Scientist: The target surface in question is a beta strand near the C-terminal end, with the helical and strand segments around it. It belongs to a gammaproteobacterial glyoxalase/bleomycin resistance protein/dioxygenase.

The target sequence is MQFNHFNLEVPADQLDKVKQFYQQVFGWREGDRPAFSRPGYWLYEGDLPILHLVQHRGGQTAAGNGALNHLAFRTSQLAAFRNTLDKLNIPYRQVILADAGISQLFFHDPTGLKLEVNGPAL

The starting 65-residue minibinder is GYIMIVIEGNVPPGADIEEVKKELMEMFLEQIGERPDIDKYELEYPLYELPNGILRLELRVRRKQ

This is the structural model for those sequences.
């Protein structure tokens, strides 16, 4: 079993902002999307449409993420990723797990979703 | 003892240092997954200035023997 994608429902006035965040921070690219009834985007990492963005139908999205605390992604290029956060003025915290030889970067997307990117310790 | 965990971040201009310390402590507690016996750890909060005037605060955690 392999992870395929996550889905974010966002207000119409935030849709492009959220897309741009994931394009700038993760380097994902907009690509082909089936013709659904709601406006949205599929963002690709290589050939994988890893993020589905869709316009929320209601007035307001629900607060919080239920039991979901955060999503985590691994990179072999953690220093380059940290430089991207710095250039974009995105606030983050770094945790260095000295015994494990791992660093973790924690930050948030524009919807408030907590994200982690980790890799070999910096 | 050795430093087992370091948690760090930049301090925004005008930020309350004590609130930032509280945030770093909360991250440490989340990292270890439970309410630890804090008395088993030594905690330090170095604050220093980086080039270009950026302030950085750390929480350094050592386990007592």
């Amino acid at each position: 079993m392999q992870f395929n994608h996550f889905n974010l429902e966002v207000p119409a006035d935030q849709l492009d902002k959220v897309k741009q965040f994931y394009q700038q921070v993760f380097g994902w690219r907009e690509g082909d999307r089936p013709a659904f009834s709601r406006p949205g985007y599929w963002l690709y990492e290589g050939d994988l449409p890893i993020l589905h963005l869709v316009q929320h139908r209601g007035g307001q999205t629900a607060a919080g993420n239920g039991a979901l605390n955060h999503l985590a992604f691994r990179t072999s290029q953690l220093a380059a990723f940290r430089n991207t956060l710095d250039k974009l003025n995105i606030p983050y915290r770094q945790v260095i797990l000295a015994d494990a030889g791992i660093s973790q970067l924690f930050f948030h997307d524009p919807t408030g979703l907590k994200l982690e990117v980790n890799g070999p310790a910096l | 003892g050795y430093i087992m965990i370091v948690i760090e971040g930049n301090v925004p201009p005008g930020a309350d240092i004590e609130e930032v310390k509280k945030e770093l402590m909360e991250m440490f507690l989340e990292q270890i997954g439970e309410r630890p016996d804090i008395d088993k750890y030594e905690l330090e909060y170095p604050l220093y200035e980086l080039p270009n005037g950026i302030l950085r605060l750390e929480l350094r955690v050592r386990r007592k023997q």

Colleague: All structures and outcomes here are inferred from computer predictions, not measured. The starting binder has no reliably modelled position on the target.

Scientist: Which way does p.Glu23Gln, in the binder's first helix, move binding?

Colleague: Predicted binding deteriorates, so we keep the starting sequence as the working design. The mutation removes a negative charge, but neither version docks convincingly, so contacts can't explain the decline.

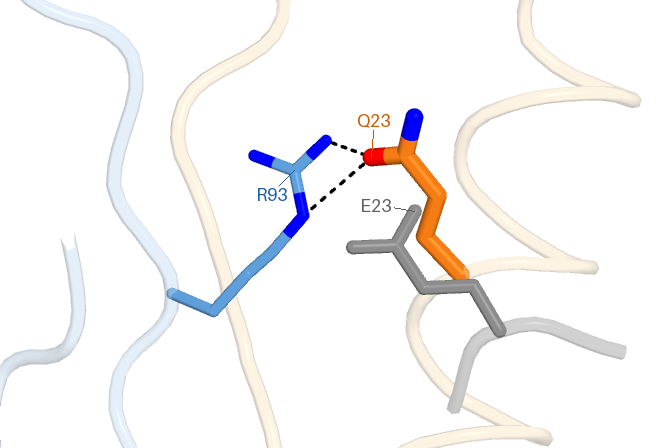
Binder mutation p.Glu23Gln near target Arg93, with the old side chain gray, the new one orange and target residues blue. Dashes in these pictures mark polar contacts in a single prediction; the text goes by what most predictions agree on, which may be fewer bonds.

Scientist: Where does p.Ile7Tyr, in the binder's first strand, stand against the working design?

Colleague: Behind it in predicted binding, so Ile7 stays. Tyrosine is larger and more polar, but with both placements uncertain, the cause is unclear.

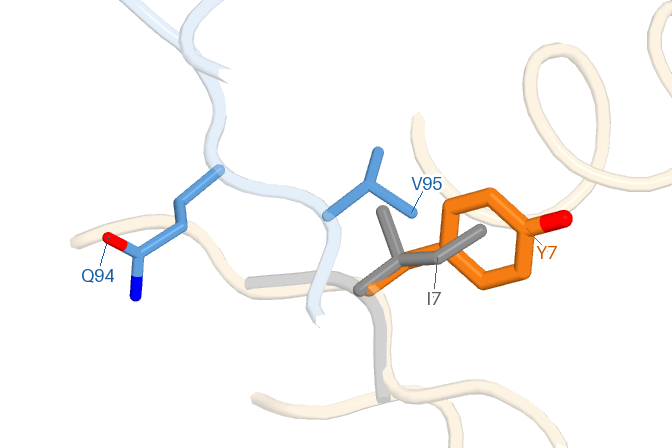
Binder mutation p.Ile7Tyr with target Gln94 and Val95.

Scientist: Would you expect p.Glu8Ile, next along that strand, to destabilise the complex?

Colleague: No, it is likely stabilised greatly, and this variant becomes the working design. A definite binding arrangement emerges, with Ile8 making a backbone-to-backbone hydrogen bond to target Gln94 and resting against Gln94 and Ile96. Isoleucine favors beta strands and offers a nonpolar surface, which probably helps the two strands pair.

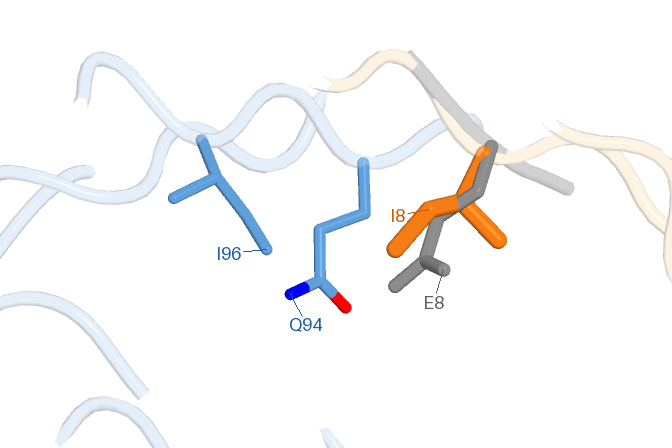
Binder mutation p.Glu8Ile with target Gln94 and Ile96.

Scientist: Would p.Tyr2Val, in the binder's opening loop, hurt how it sticks?

Colleague: Likely no real effect, and we keep Tyr2. Tyrosine lies against target Asp99 and hydrogen-bonds to it, while valine makes no lasting contact, so that interaction seems dispensable.

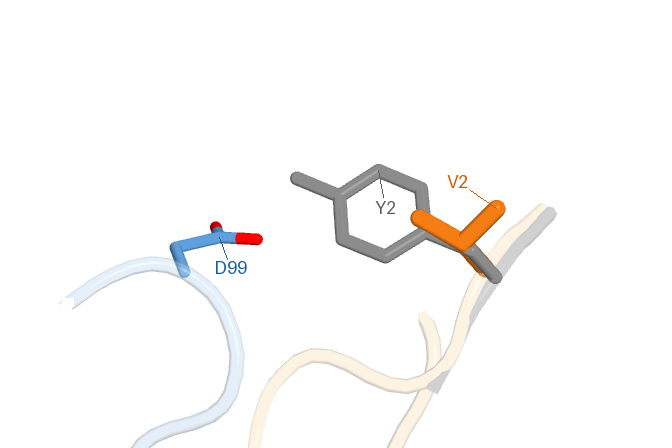
Binder mutation p.Tyr2Val with target Asp99.

Scientist: Does p.Val6Ile, in the paired strand, shift binding either way?

Colleague: No appreciable shift is predicted, so Val6 remains. Both residues touch target Ile96 and pair with its backbone. The extra carbon apparently adds little.

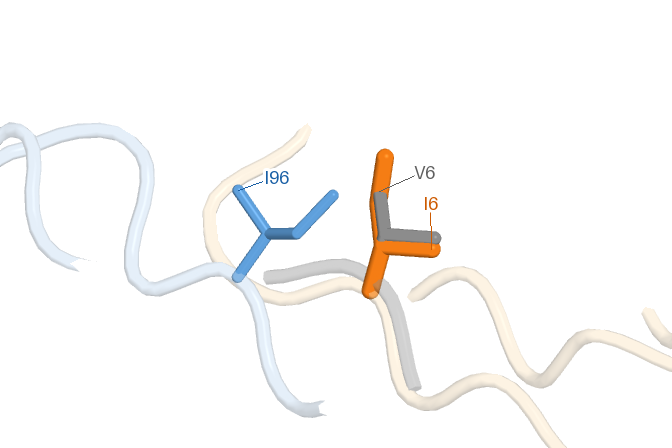
Binder mutation p.Val6Ile with target Ile96.

Scientist: How does the helix variant p.Val20Lys compare?

Colleague: It falls far behind in predicted binding and is dropped. Binder Val20 only grazes target Arg93, yet with lysine the binder has no dependable placement. The positive charge might repel that arginine or upset the binder's own packing.

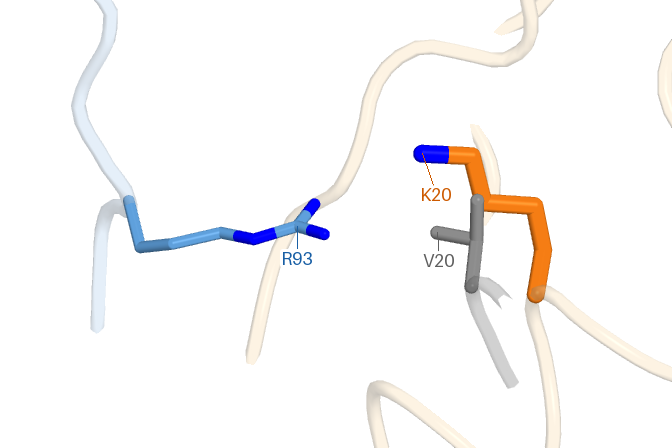
Binder mutation p.Val20Lys with target Arg93.

Scientist: Would p.Ile3Leu, in the opening loop, destabilise the complex?

Colleague: No, stability likely stays the same, and Ile3 is kept. Leucine settles against target Ala98, which isoleucine only brushes, while binder Tyr2 loses its hydrogen bond to Asp99. The changes may cancel, or both may matter little.

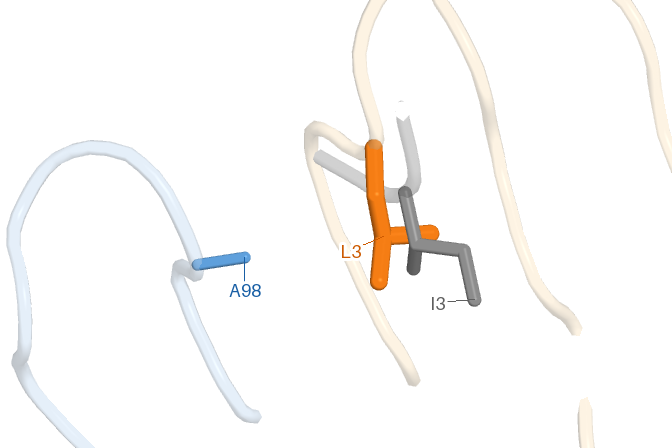
Binder mutation p.Ile3Leu with target Ala98.

Scientist: Would p.Gly9Phe, in the strand, hurt binding?

Colleague: Probably no real effect, so Gly9 stays. Glycine hardly reaches target Arg93, whereas the ring leans on it. However, the backbone hydrogen bond between binder Asn10 and Arg93 disappears, possibly offsetting the added contact.

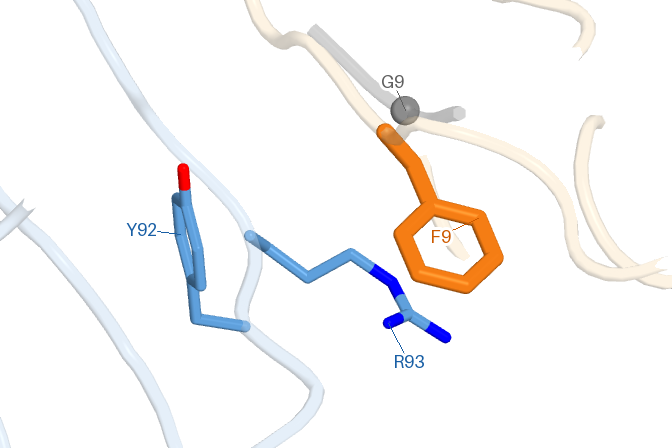
Binder mutation p.Gly9Phe with target Tyr92 and Arg93.

Scientist: Which direction does binding take with p.Gln31Met, in the helix?

Colleague: Neither, by the prediction, and Gln31 remains. Glutamine touches target Leu97 and hydrogen-bonds to Gln104, while methionine contacts Val95 instead. It looks like an even trade of polar for nonpolar contact.

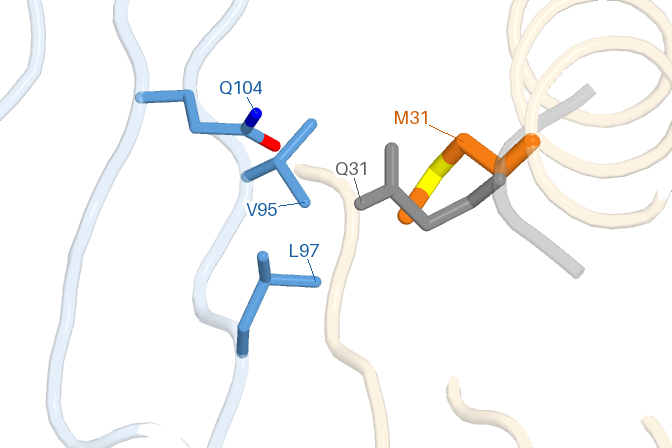
Binder mutation p.Gln31Met with target Val95, Leu97 and Gln104.

Scientist: Where does p.Leu24Phe, in the same helix, stand?

Colleague: Far ahead in predicted binding, making it the new working design. Leucine only skims target Arg93, but phenylalanine sits against it. An aromatic face suits arginine's long chain and flat, charged tip, which may explain the gain.

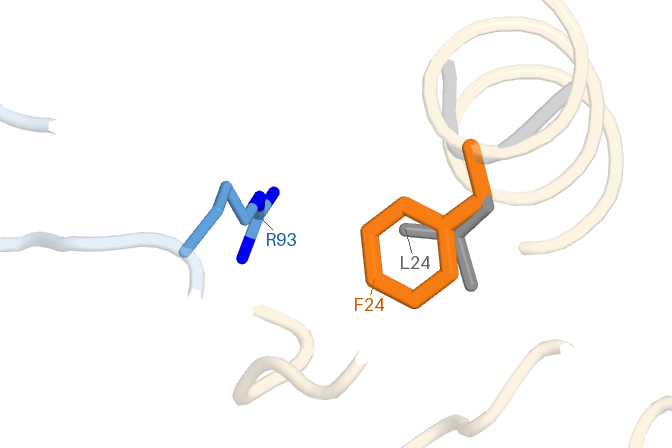
Binder mutation p.Leu24Phe with target Arg93.

Scientist: With Phe24 in place, would p.Val6Ile destabilise the complex?

Colleague: No, predicted stability is again about the same, and we keep valine. The backbone pairing and side-chain contact with target Ile96 persist with either residue.

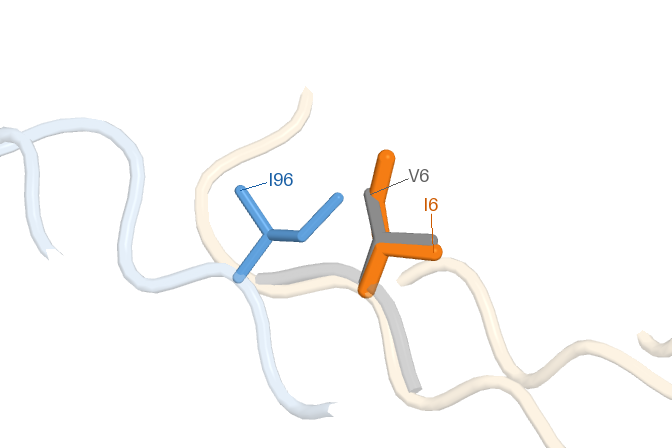
Binder mutation p.Val6Ile with target Ile96, in the Phe24 background.

Scientist: Would p.Ile5Asn, its neighbor in the strand, hurt?

Colleague: Yes, it's predicted to hurt badly, so Ile5 stays. Isoleucine nestles against target Leu97, while asparagine only brushes Ile96, and the binder shifts. Binder Met4 loses its backbone pairing with Ala98, and Tyr2 loses Asp99. Binder Asn10 gains hydrogen bonds to Asp86 and the backbones of Ile90 and Tyr92, but these don't compensate. Ile5 probably serves as a hydrophobic anchor for this end of the strand.

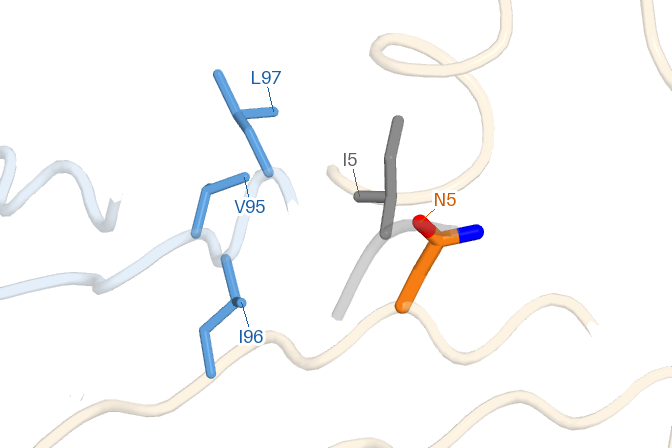
Binder mutation p.Ile5Asn with target Val95, Ile96 and Leu97.

Scientist: Does p.Glu19Asp, in the helix, move binding up or down?

Colleague: Essentially no change is predicted, and Glu19 is retained. The side chain shortens but keeps its charge, and neither version steadily contacts the target.

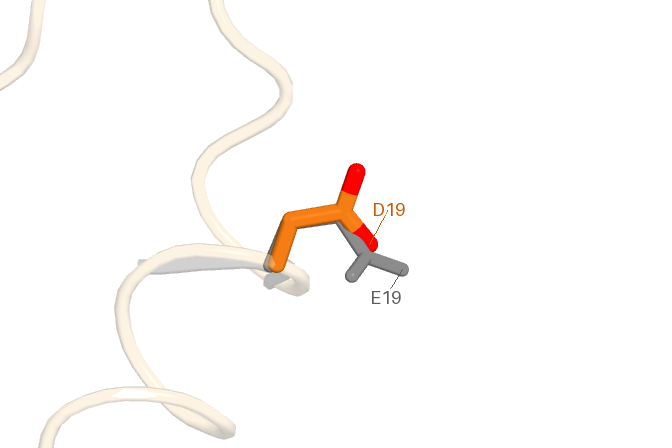
Binder mutation p.Glu19Asp, with no target residue close enough to draw.

Scientist: How does p.Phe24Ser compare with the working design?

Colleague: It is predicted to bind less well, so Phe24 stays. Serine hydrogen-bonds to target Arg93 in place of the ring's packing. Binder Ile8 gains a backbone hydrogen bond to Arg93 and contact with Ile96, while Asn10 loses its backbone bond to Arg93. Together with the leucine result, this suggests that a broad ring serves best here.

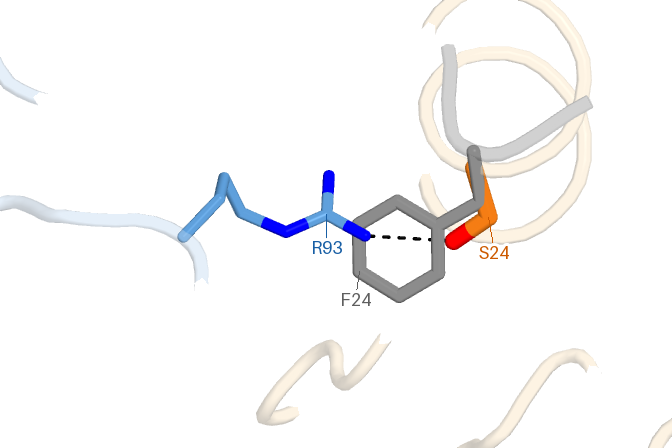
Binder mutation p.Phe24Ser with target Arg93.

Scientist: Would you expect p.Asn10Lys, in the strand, to destabilise the complex?

Colleague: No, stability is likely unchanged, and the variant isn't carried forward. Both residues make a backbone hydrogen bond to target Arg93, and the new charge finds no steady partner.

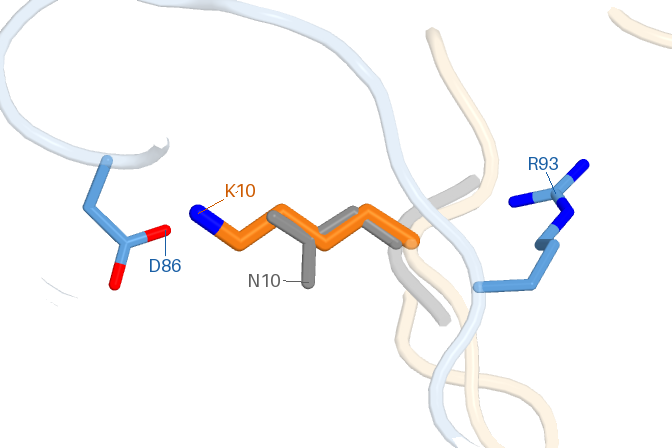
Binder mutation p.Asn10Lys with target Asp86 and Arg93.

Scientist: Would combining p.Val6Thr, p.Asn10Lys and p.Gln31Arg hurt?

Colleague: No, it should help, and all three enter the working design. Thr6, branched like valine, preserves the pairing and contact with target Ile96. Lys10 keeps the backbone bond to Arg93 and now forms a salt bridge with Asp86. Arg31 still hydrogen-bonds to Gln104 but lies against Val95 rather than Leu97. No single mutation can take the credit, since Lys10 alone makes little difference and the others appear only in this combination.

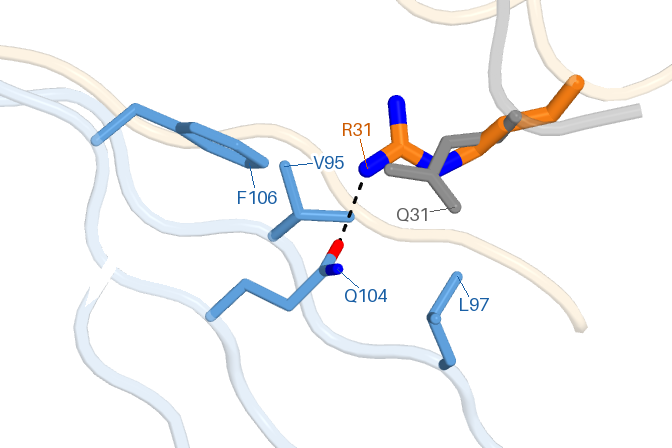
Binder mutation p.Gln31Arg with target Val95, Leu97, Gln104 and Phe106.

Scientist: Which way does binding go with p.Ile7Lys, in the strand?

Colleague: Sharply down in the prediction, so Ile7 stays. Isoleucine rests on target Val95, and with lysine the binder no longer docks convincingly. A charge is probably a poor fit against that nonpolar side chain.

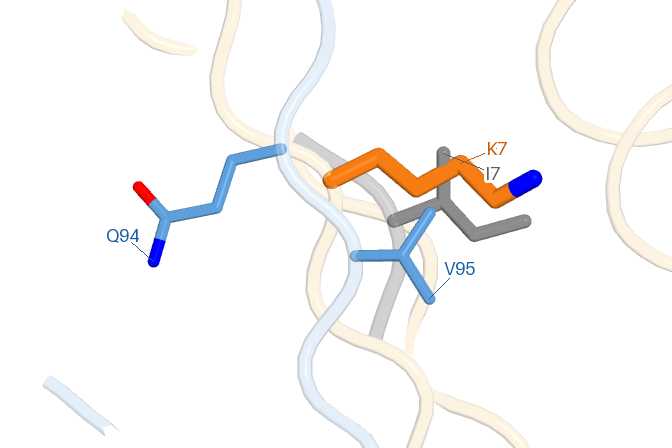
Binder mutation p.Ile7Lys with target Gln94 and Val95.

Scientist: Which design is best overall?

Colleague: The one carrying p.Val6Thr, p.Glu8Ile, p.Asn10Lys, p.Leu24Phe and p.Gln31Arg. Its interface is confidently modelled, and its predicted binding is far better than the starting design's.

Its sequence is GYIMITIIGKVPPGADIEEVKKEFMEMFLERIGERPDIDKYELEYPLYELPNGILRLELRVRRKQ

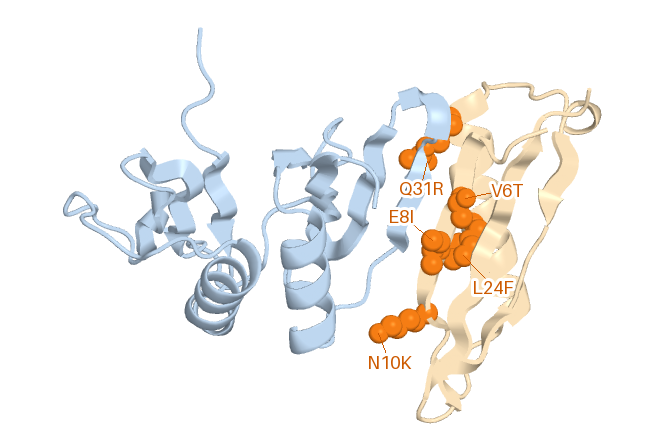
The final complex, with the target pale blue, the binder pale orange and side chains that differ from the start as orange spheres.

Scientist: So what does this target want from a binder?

Colleague: The predictions favor a strand that pairs with the target's, joining the backbones of binder Met4, Thr6 and Ile8 to target Ala98, Ile96 and Gln94. They favor branched hydrophobic side chains along it: Ile5 against Leu97, Ile7 against Val95 and Ile8 beside Gln94. Position 6 accepts valine, isoleucine or, in combination, threonine.

From the helix, they favor an aromatic ring at 24 against target Arg93, which also touches binder Met27 and forms a salt bridge with Glu23. Binder Lys10 near Asp86 and Arg31 near Val95 and Gln104 are favored as part of a set with Thr6. Positions 2, 3, 9 and 19 seem indifferent to the substitutions tried.

The models argue against asparagine at 5, lysine or tyrosine at 7, glutamate at 8, lysine at 20, and smaller side chains such as leucine or serine at 24. Glutamine at 23 also fares poorly, though only in a binder whose placement is uncertain.